# Substitutions in a nanobody against a bacterial nucleotidyl transferase domain

The nanobody covered a mixed surface on a bacterial polymerase nucleotidyl transferase domain-containing protein: a hydrophobic patch formed by a helix and a loop, neighbouring strands rich in aspartate, and a pair of helical tyrosines.

Target sequence: MDNYNQIYLAKIKEIILSIIDTKEYKVFLFGSRATKKFKRYSDVDIGLLGNKPVGNAYYKIINKIEESDIPYKVDIVDFALVDEQFKKIALEEIEIWNDPKYS

Starting nanobody sequence: QVQLQESGGGLVQAGSSLRLACAATGSFSSILLMGWYRQAPGKQRGMVAIILLGGTTYYADSVKGRFTISRDNAKNTVYLQMNSLKPEDTATYYCHAIVHERVGGVVVSNSYWGQGTQVTVSS

Predicted starting complex, target first:
Amino acid sequence: MDNYNQIYLAKIKEIILSIIDTKEYKVFLFGSRATKKFKRYSDVDIGLLGNKPVGNAYYKIINKIEESDIPYKVDIVDFALVDEQFKKIALEEIEIWNDPKYS
Amino acid sequence: QVQLQESGGGLVQAGSSLRLACAATGSFSSILLMGWYRQAPGKQRGMVAIILLGGTTYYADSVKGRFTISRDNAKNTVYLQMNSLKPEDTATYYCHAIVHERVGGVVVSNSYWGQGTQVTVSS
């Protein structure tokens, strides 16, 4: 059961990292899946964080995920659109998928 | 386009409760994130509560235990239940949303703000 979820999470990660500029953007799980308070079919919440909005890559990611066989609702949030107070709280509990510091 | 319409504000005495509502209308696929922000005169707009599409919630420390954010997907509406109100909760409360919209078969994401609803708490 956990392997089934990990297969689809890996597919989501592969799609995102193949499109986003990994030298410029942190990519992470946040929300219920990052806090380990999720149910089996909970939404997947992905954060994208750089110094500027992601732009066209954001929409390419959304479209590619929608064309895929991924059975979850995947919510992708460009953290350039959220305010700093929410950003500070949300970044306290994340699972990092890409960090420009280490890529 | 998307519009956010807040309601439920008013003048109440300290210790009272209010429930704010924010309805999203217009052309959109889904609402990824909704939340409430507030701004008192002379202060910057600050986060109060956020709810993600998957139901995860975040609260400012000043409202934890007193305020509860929830949503009704059938009505595309988010609610803020505000209990044990204090004079320092006095502010204009703004609804915020990040939504997916379909434009010509392409999904885009945009940020929207409501016009605000006044909450005044007297002692």
């Amino acid at each position: 059961m956990d392997n089934y979820n990990q297969i689809y999470l890996a597919k989501i990660k592969e799609i995102i990292l193949s499109i986003i500029d990994t030298k410029e953007y942190k990519v992470f799980l946040f929300g219920s899946r990052a806090t380990k308070k999720f149910k089996r079919y909970s939404d997947v919440d992905i954060g994208l964080l750089g110094n500027k909005p992601v732009g066209n890559a954001y929409y390419k990611i959304i479209n590619k995920i929608e064309e895929s066989d991924i059975p979850y609702k995947v919510d992708i949030v460009d953290f350039a659109l959220v305010d700093e107070q929410f950003k500070k709280i949300a970044l306290e509990e994340i699972e990092i998928w890409n960090d420009p510091k280490y890529s | 386009q998307v519009q956010l319409q807040e309601s439920g504000g008013g003048l109440v005495q300290a210790g009272s409760s209010l429930r704010l509502a924010c309805a999203a209308t217009g052309s959109f696929s889904s609402i990824l994130l909704m939340g409430w922000y507030r701004q008192a005169p002379g202060k910057q707009r600050g986060m109060v509560a956020i709810i993600l599409l998957g139901g995860t919630t975040y609260y400012a420390d000043s409202v934890k235990g007193r305020f509860t954010i929830s949503r009704d997907n059938a009505k595309n509406t988010v609610y803020l239940q505000m209990n044990s109100l204090k004079p320092e909760d006095t502010a204009t409360y703004y609804c915020h949303a990040i939504v997916h919209e379909r434009v010509g078969g392409v999904v885009v994401s945009n940020s929207y703000w409501g016009q605000g609803t006044q909450v005044t708490v007297s002692s």

All structures and outcomes came from computational prediction, and none was measured in an assay. Numbering ran sequentially along each chain, without an antibody scheme. Substitutions were always in the nanobody, and each candidate was built on and compared with the best design so far, called the working design.

## CDR2 across the strands and the hydrophobic patch

The first candidate carried Leu53Phe and Tyr59Phe. Leu53 had rested on target Asp75, while binder Tyr59 only grazed target Ile89. It was predicted to behave as a binder equivalent to the starting design, which was kept. Phe53 leaned on target Lys73 instead and Phe59 stayed peripheral, suggesting that neither position contributed much.

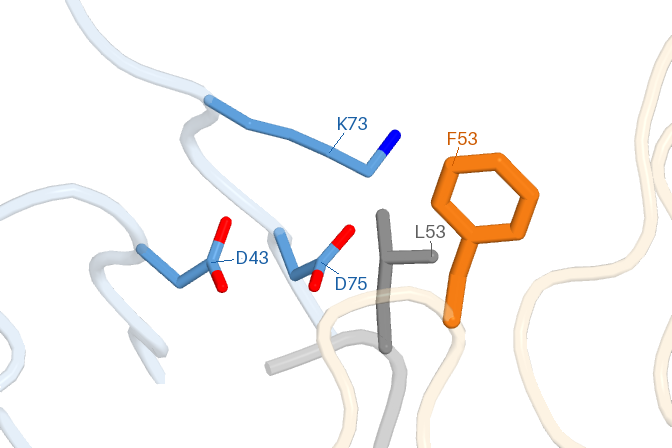
Leu53Phe near target Asp43, Lys73 and Asp75, with the old side chain gray, the new one orange and target residues blue. Here and below, any dashes link polar atoms that lie close in one sampled model; some don't hold up in repeat predictions, and the text doesn't count them.

Leu52Met and Gly54Val replaced a leucine lying against target Phe30 and Asp45 and a glycine whose backbone hydrogen-bonded to target Asp43. Predicted affinity worsened. No reliable pose emerged, so contacts could not explain the decline.

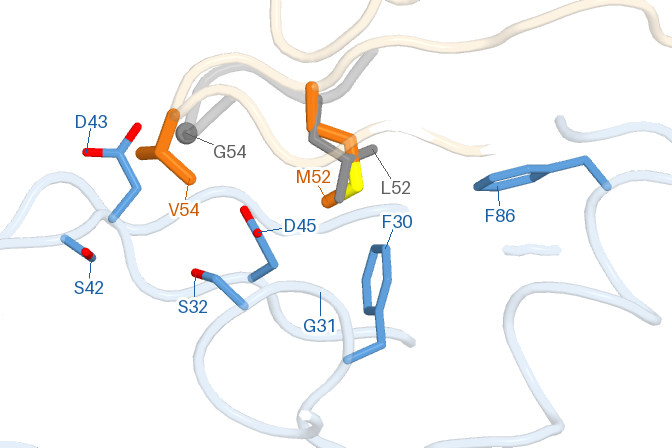
Leu52Met and Gly54Val, overlaid on the earlier pose, near target Phe30, Asp43 and Asp45.

Gly54Phe was paired with Tyr58Phe. Gly54 had offered its backbone bond to target Asp43; binder Tyr58 had touched target Phe86 and Ala90 and hydrogen-bonded to the Gly31 backbone. Much better binding was predicted, and this became the working design. Phe54 spread over target Asp43, Lys73, Val74 and Asp75, bonding to the last through its backbone. Phe58 nestled among target Phe30, Gly31, Phe86, Ile89 and Ala90, and binder Arg102 reached target Tyr59. Broader burial of both rings probably helped, although their shares could not be separated.

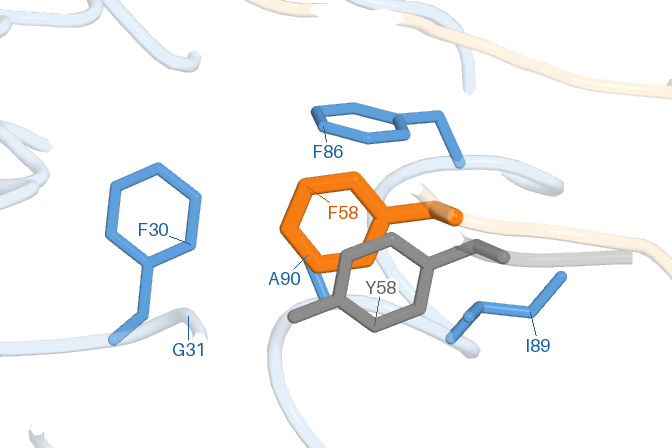
Tyr58Phe among target Phe30, Gly31, Phe86, Ile89 and Ala90.

The next candidate combined Ile50Val, Phe54Tyr and Ser109Thr, at positions touching target Phe86, the Asp43 and Lys73–Asp75 surface, and Leu81, respectively. In modelled binding it was neither a gain nor a loss, and it was not adopted. All three kept their partners, though binder Ile98 left target Leu81. Position 54 apparently had room for a ring hydroxyl.

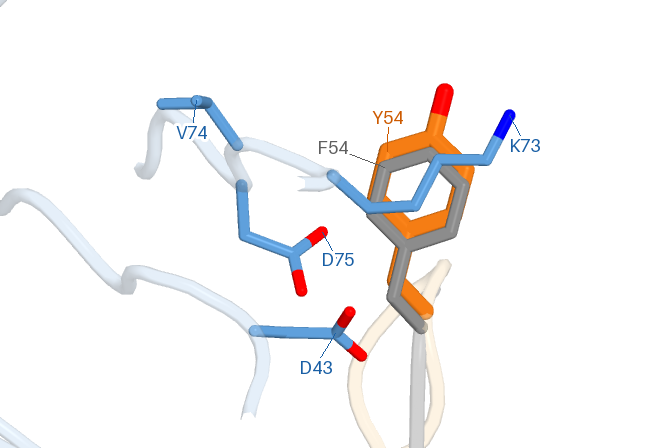
Phe54Tyr against target Asp43, Lys73, Val74 and Asp75.

## Contacts shared among the three CDRs

Leu33Ile, Thr56Leu and Ser109Asp altered a contact with target Phe86, a hydrogen bond to target Asp45 and a contact with target Leu81. The variant was modelled as a severely compromised binder. Ile33 lost target Phe86, Leu56 lay on target Phe30, Gly31 and Asp45 without hydrogen bonding, and Asp109 approached the like-charged target Asp78. Lost packing, a lost bond and repulsion could each have contributed.

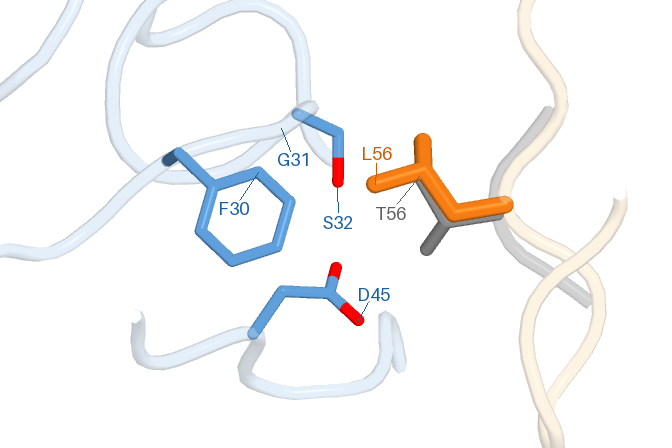
Thr56Leu near target Phe30, Gly31, Ser32 and Asp45.

Ile98Val and His100Arg changed CDR3 residues that had rested on target Leu81 and Val82 and on target Tyr58, respectively. Computed affinity fell. Val98 retained only Leu81, Arg100 shifted to target Tyr59, and framework Tyr37 lost its hydrogen bond to target Asp83. This side of the interface seemed to fit less closely.

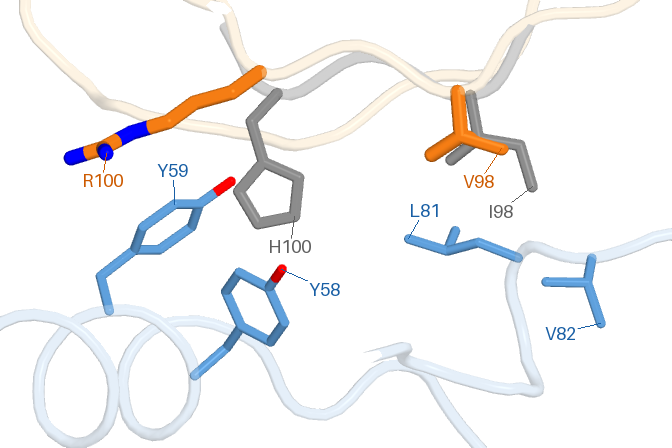
Ile98Val and His100Arg near target Tyr58, Tyr59, Leu81 and Val82.

Phe58Val, Ile98Tyr and Val106Leu involved the ring in the hydrophobic patch, the contact with target Leu81 and Val82, and a residue skimming target Asn56. The prediction was much worse binding. Val58 reached only target Phe86 and Ile89, Tyr98 lost target Val82, and binder Leu33 and Met47 parted from target Phe86. An underfilled patch was a plausible cause.

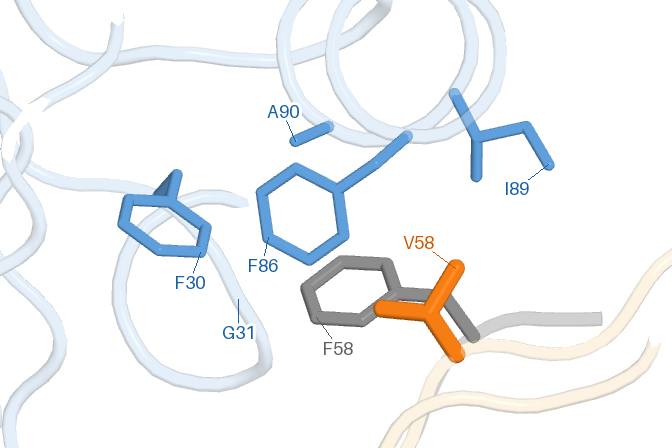
Phe58Val among target Phe30, Gly31, Phe86, Ile89 and Ala90.

## The aromatic sites and their neighbours

Phe54Tyr and Phe58Glu changed the rings lying on the target's Lys73–Asp75 stretch and in its Phe30–Phe86 patch. In predicted binding this was a large step backward, and the complex could not be modelled with confidence. Because Tyr54 had been tolerated earlier, the likelier cause was Glu58, which would put a charge among nonpolar residues.

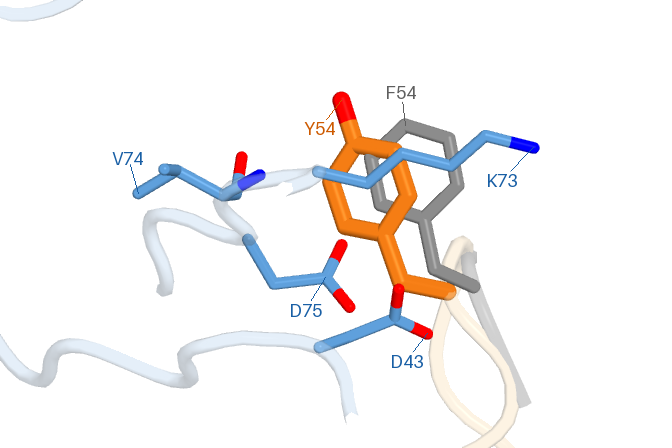
Phe54Tyr, overlaid on the earlier pose, near target Asp43, Lys73, Val74 and Asp75.

Phe54Thr removed the ring over target Lys73–Asp75, while Val107Phe enlarged a residue touching target Tyr59. The candidate was predicted to be a far weaker binder. Thr54 hydrogen-bonded to target Asp45 but lost target Val74 and the backbone bond to Asp75; Phe107 stayed on target Tyr59. The new polar contact may have been a poor exchange for a broad ring.

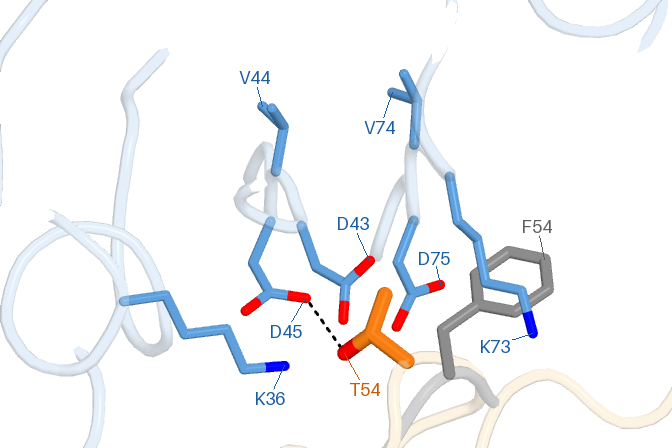
Phe54Thr near target Asp43, Asp45, Lys73, Val74 and Asp75.

Phe58Tyr, Ile98Val and Val107Leu affected contacts with the hydrophobic patch, target Leu81 and Val82, and target Tyr59. Modelled affinity dropped sharply. Binder Tyr58 regained its bond to the target Gly31 backbone and kept most of the packing, while Val98 lost target Val82 and binder Arg102 left target Tyr59. These modest changes did not fully explain the drop, though a hydroxyl may have suited the patch poorly.

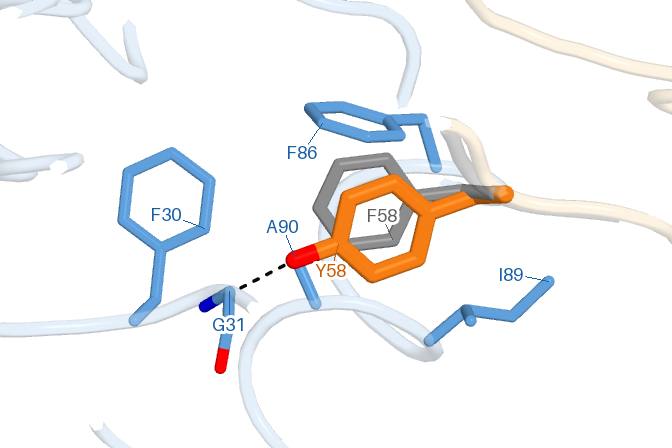
Phe58Tyr among target Phe30, Gly31, Phe86, Ile89 and Ala90.

Leu52Gln accompanied Ile98Val. Leu52 had lain against target Phe30, Asp45 and Val77, and Ile98 against target Leu81 and Val82. Much poorer binding was expected. Gln52 bonded to target Asp45 but gave up Val77; Val98 kept both partners, while binder Tyr37 lost its bond to target Asp83. A polar amide probably fitted badly beside target Phe30 and Val77.

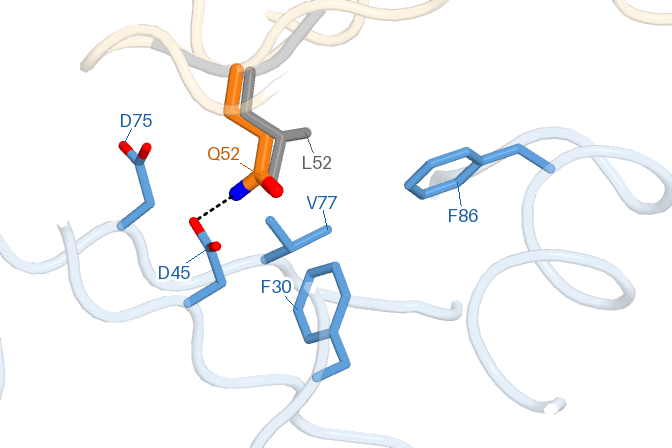
Leu52Gln near target Phe30, Asp45, Asp75 and Val77.

Ile50Val, Leu52His and Tyr59Phe changed residues touching target Phe86, touching target Phe30, Asp45 and Val77, and brushing target Ile89. Predicted binding suffered a major setback, with no dependable pose. Val50 and Phe59 had each appeared in neutral candidates, which pointed to the polar, rigid His52.

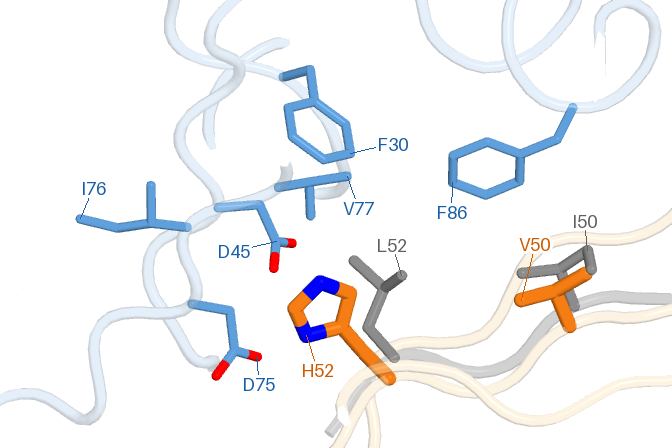
Leu52His and Ile50Val near target Phe30, Asp45, Val77 and Phe86.

Phe54Asp, Tyr59His and Arg102Thr replaced the ring beside target Asp43 and Asp75, a marginal neighbour of target Ile89, and a contact with target Tyr59. The variant was computed to be a badly impaired binder, and its placement was uncertain. Asp54 would have faced the target's aspartates, making repulsion a reasonable suspect.

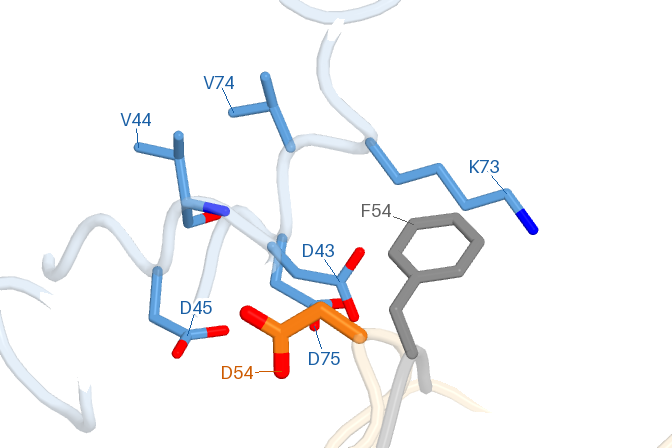
Phe54Asp, overlaid on the earlier pose, near target Asp43, Asp45, Lys73 and Asp75.

## CDR3 at the target's tyrosines, and the CDR2 face

Leu53Phe was combined with Val107Pro and Ser111Pro. Leu53 had only grazed target Asp75, Val107 had rested on target Tyr59, and Ser111 had lacked a steady partner. Predicted affinity improved, and this became the working design. Pro107 stayed on target Tyr59, to which the backbones of binder Val108 and Ser109 now hydrogen-bonded, while binder Arg102 withdrew. Phe53 and Pro111 made only marginal contact. The prolines may have held CDR3 in a favorable shape, but no substitution was tested alone.

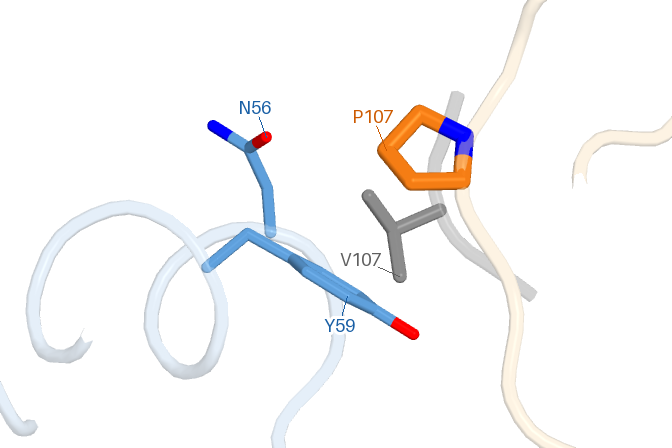
Val107Pro near target Asn56 and Tyr59.

Ile50Phe, Phe58Leu and Pro111Met changed two residues packed against target Phe86 and one skimming target Leu81. The modelled result was far worse binding. Phe50 retained Phe86, but Leu58 lost target Phe30, Gly31 and Ala90, and binder Ser109 lost its backbone bond to target Tyr59. Like valine, leucine seemed unable to span the patch.

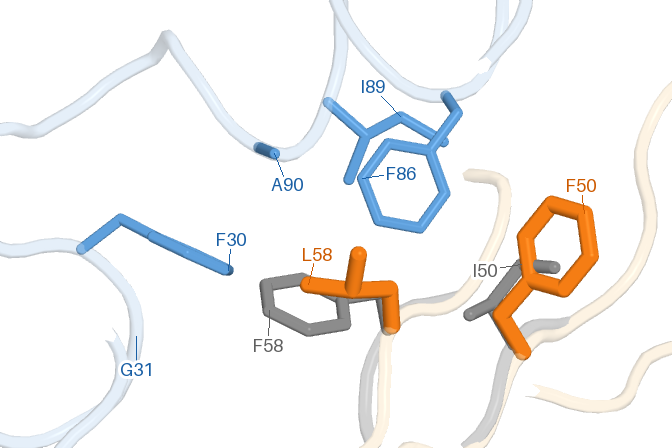
Phe58Leu and Ile50Phe near target Phe30, Gly31, Phe86, Ile89 and Ala90.

Leu52Phe enlarged a residue seated on target Phe30, Asp45, Asp75 and Val77, while Phe58Gly removed the side chain in the hydrophobic patch. In computed binding this was a long step backward, without a trustworthy pose. An emptied patch, crowding at position 52, or both may have been responsible.

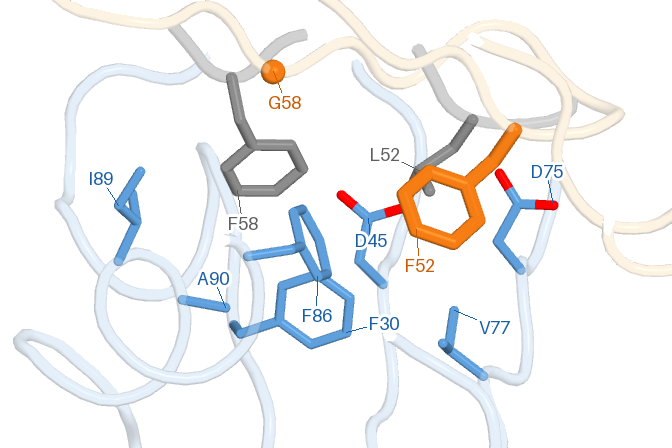
Leu52Phe and Phe58Gly near target Phe30, Asp45, Val77, Phe86 and Ile89.

Phe54Met, Phe58Met and His100Leu replaced the rings on target Lys73–Asp75 and in the patch, and a hydrogen-bond partner of target Tyr58. The candidate was predicted to be a much weaker binder and could not be placed confidently. Flexible, nonaromatic side chains perhaps could not reproduce the flat contacts or the bond.

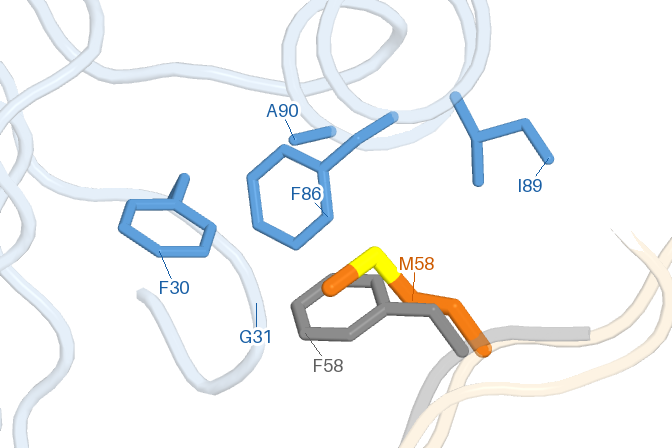
Phe58Met among target Phe30, Gly31, Phe86, Ile89 and Ala90.

Leu32Ile, Phe54Glu and Thr56Arg altered contacts with target Val77, Lys73–Asp75 and Asp45, respectively. Expected affinity declined steeply. Ile32 moved to target Asp75, Arg56 bonded to the target Gly31 backbone instead of Asp45, and Glu54 sat near target Asp43, Asp45 and Asp75. Repulsion from this acidic cluster probably contributed.

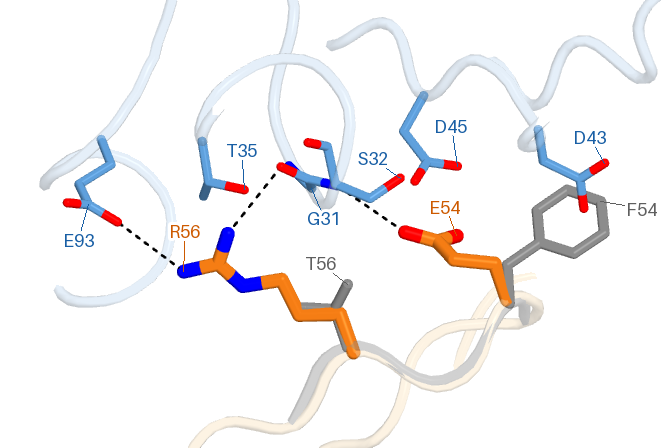
Phe54Glu and Thr56Arg near target Gly31, Asp43 and Asp45, with the earlier binder overlaid on the new pose.

Phe53Ser, Thr56Ser and Ile98Val shortened residues that had brushed target Asp75, bonded to and packed against target Asp45, and covered target Leu81 and Val82. Worse binding was predicted. Ser53 hydrogen-bonded to Asp75 and Ser56 kept the Asp45 bond, but Val98 scarcely reached Leu81, and binder Leu33 left target Phe86. Lost packing apparently outweighed the added polar contacts.

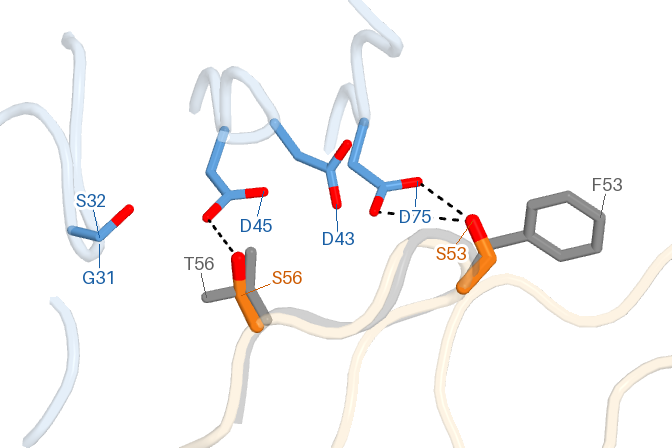
Thr56Ser and Phe53Ser near target Asp43, Asp45 and Asp75.

## The complete interface

The best design carried Leu53Phe, Gly54Phe, Tyr58Phe, Val107Pro and Ser111Pro. It had a confidently modelled interface and was predicted to bind far better than the starting nanobody.

Final sequence: QVQLQESGGGLVQAGSSLRLACAATGSFSSILLMGWYRQAPGKQRGMVAIILFFGTTFYADSVKGRFTISRDNAKNTVYLQMNSLKPEDTATYYCHAIVHERVGGVPVSNPYWGQGTQVTVSS

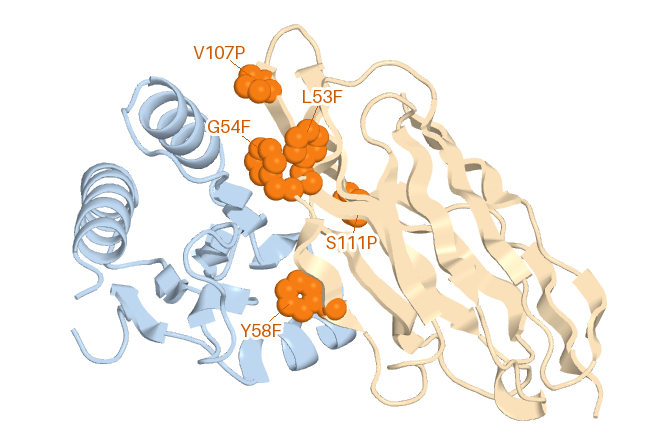
The final complex, with the target pale blue, the binder pale orange and the side chains that differ from the start as orange spheres.

The predictions favored two aromatic anchors in CDR2: phenylalanine at 58, filling the target's patch of Phe30, Gly31, Phe86, Ile89 and Ala90, and phenylalanine or tyrosine at 54, covering target Lys73–Asp75. Between them they favored Leu52 against target Phe30 and Val77, and the small hydrogen-bonding Thr56 at target Asp45. Binder Leu33, Met47 and Ile50 completed the nonpolar packing around target Phe86. In CDR3 they favored Ile98 across target Leu81 and Val82, His100 at target Tyr58, and a proline-containing loop presenting its backbone to target Tyr59.

Because substitutions came in groups, individual preferences remained inferences. The predictions weighed against nonaromatic residues at 54 or 58, acidic side chains near the target's aspartates, replacing Leu52 or Ile98, and trading nonpolar packing for an extra hydrogen bond.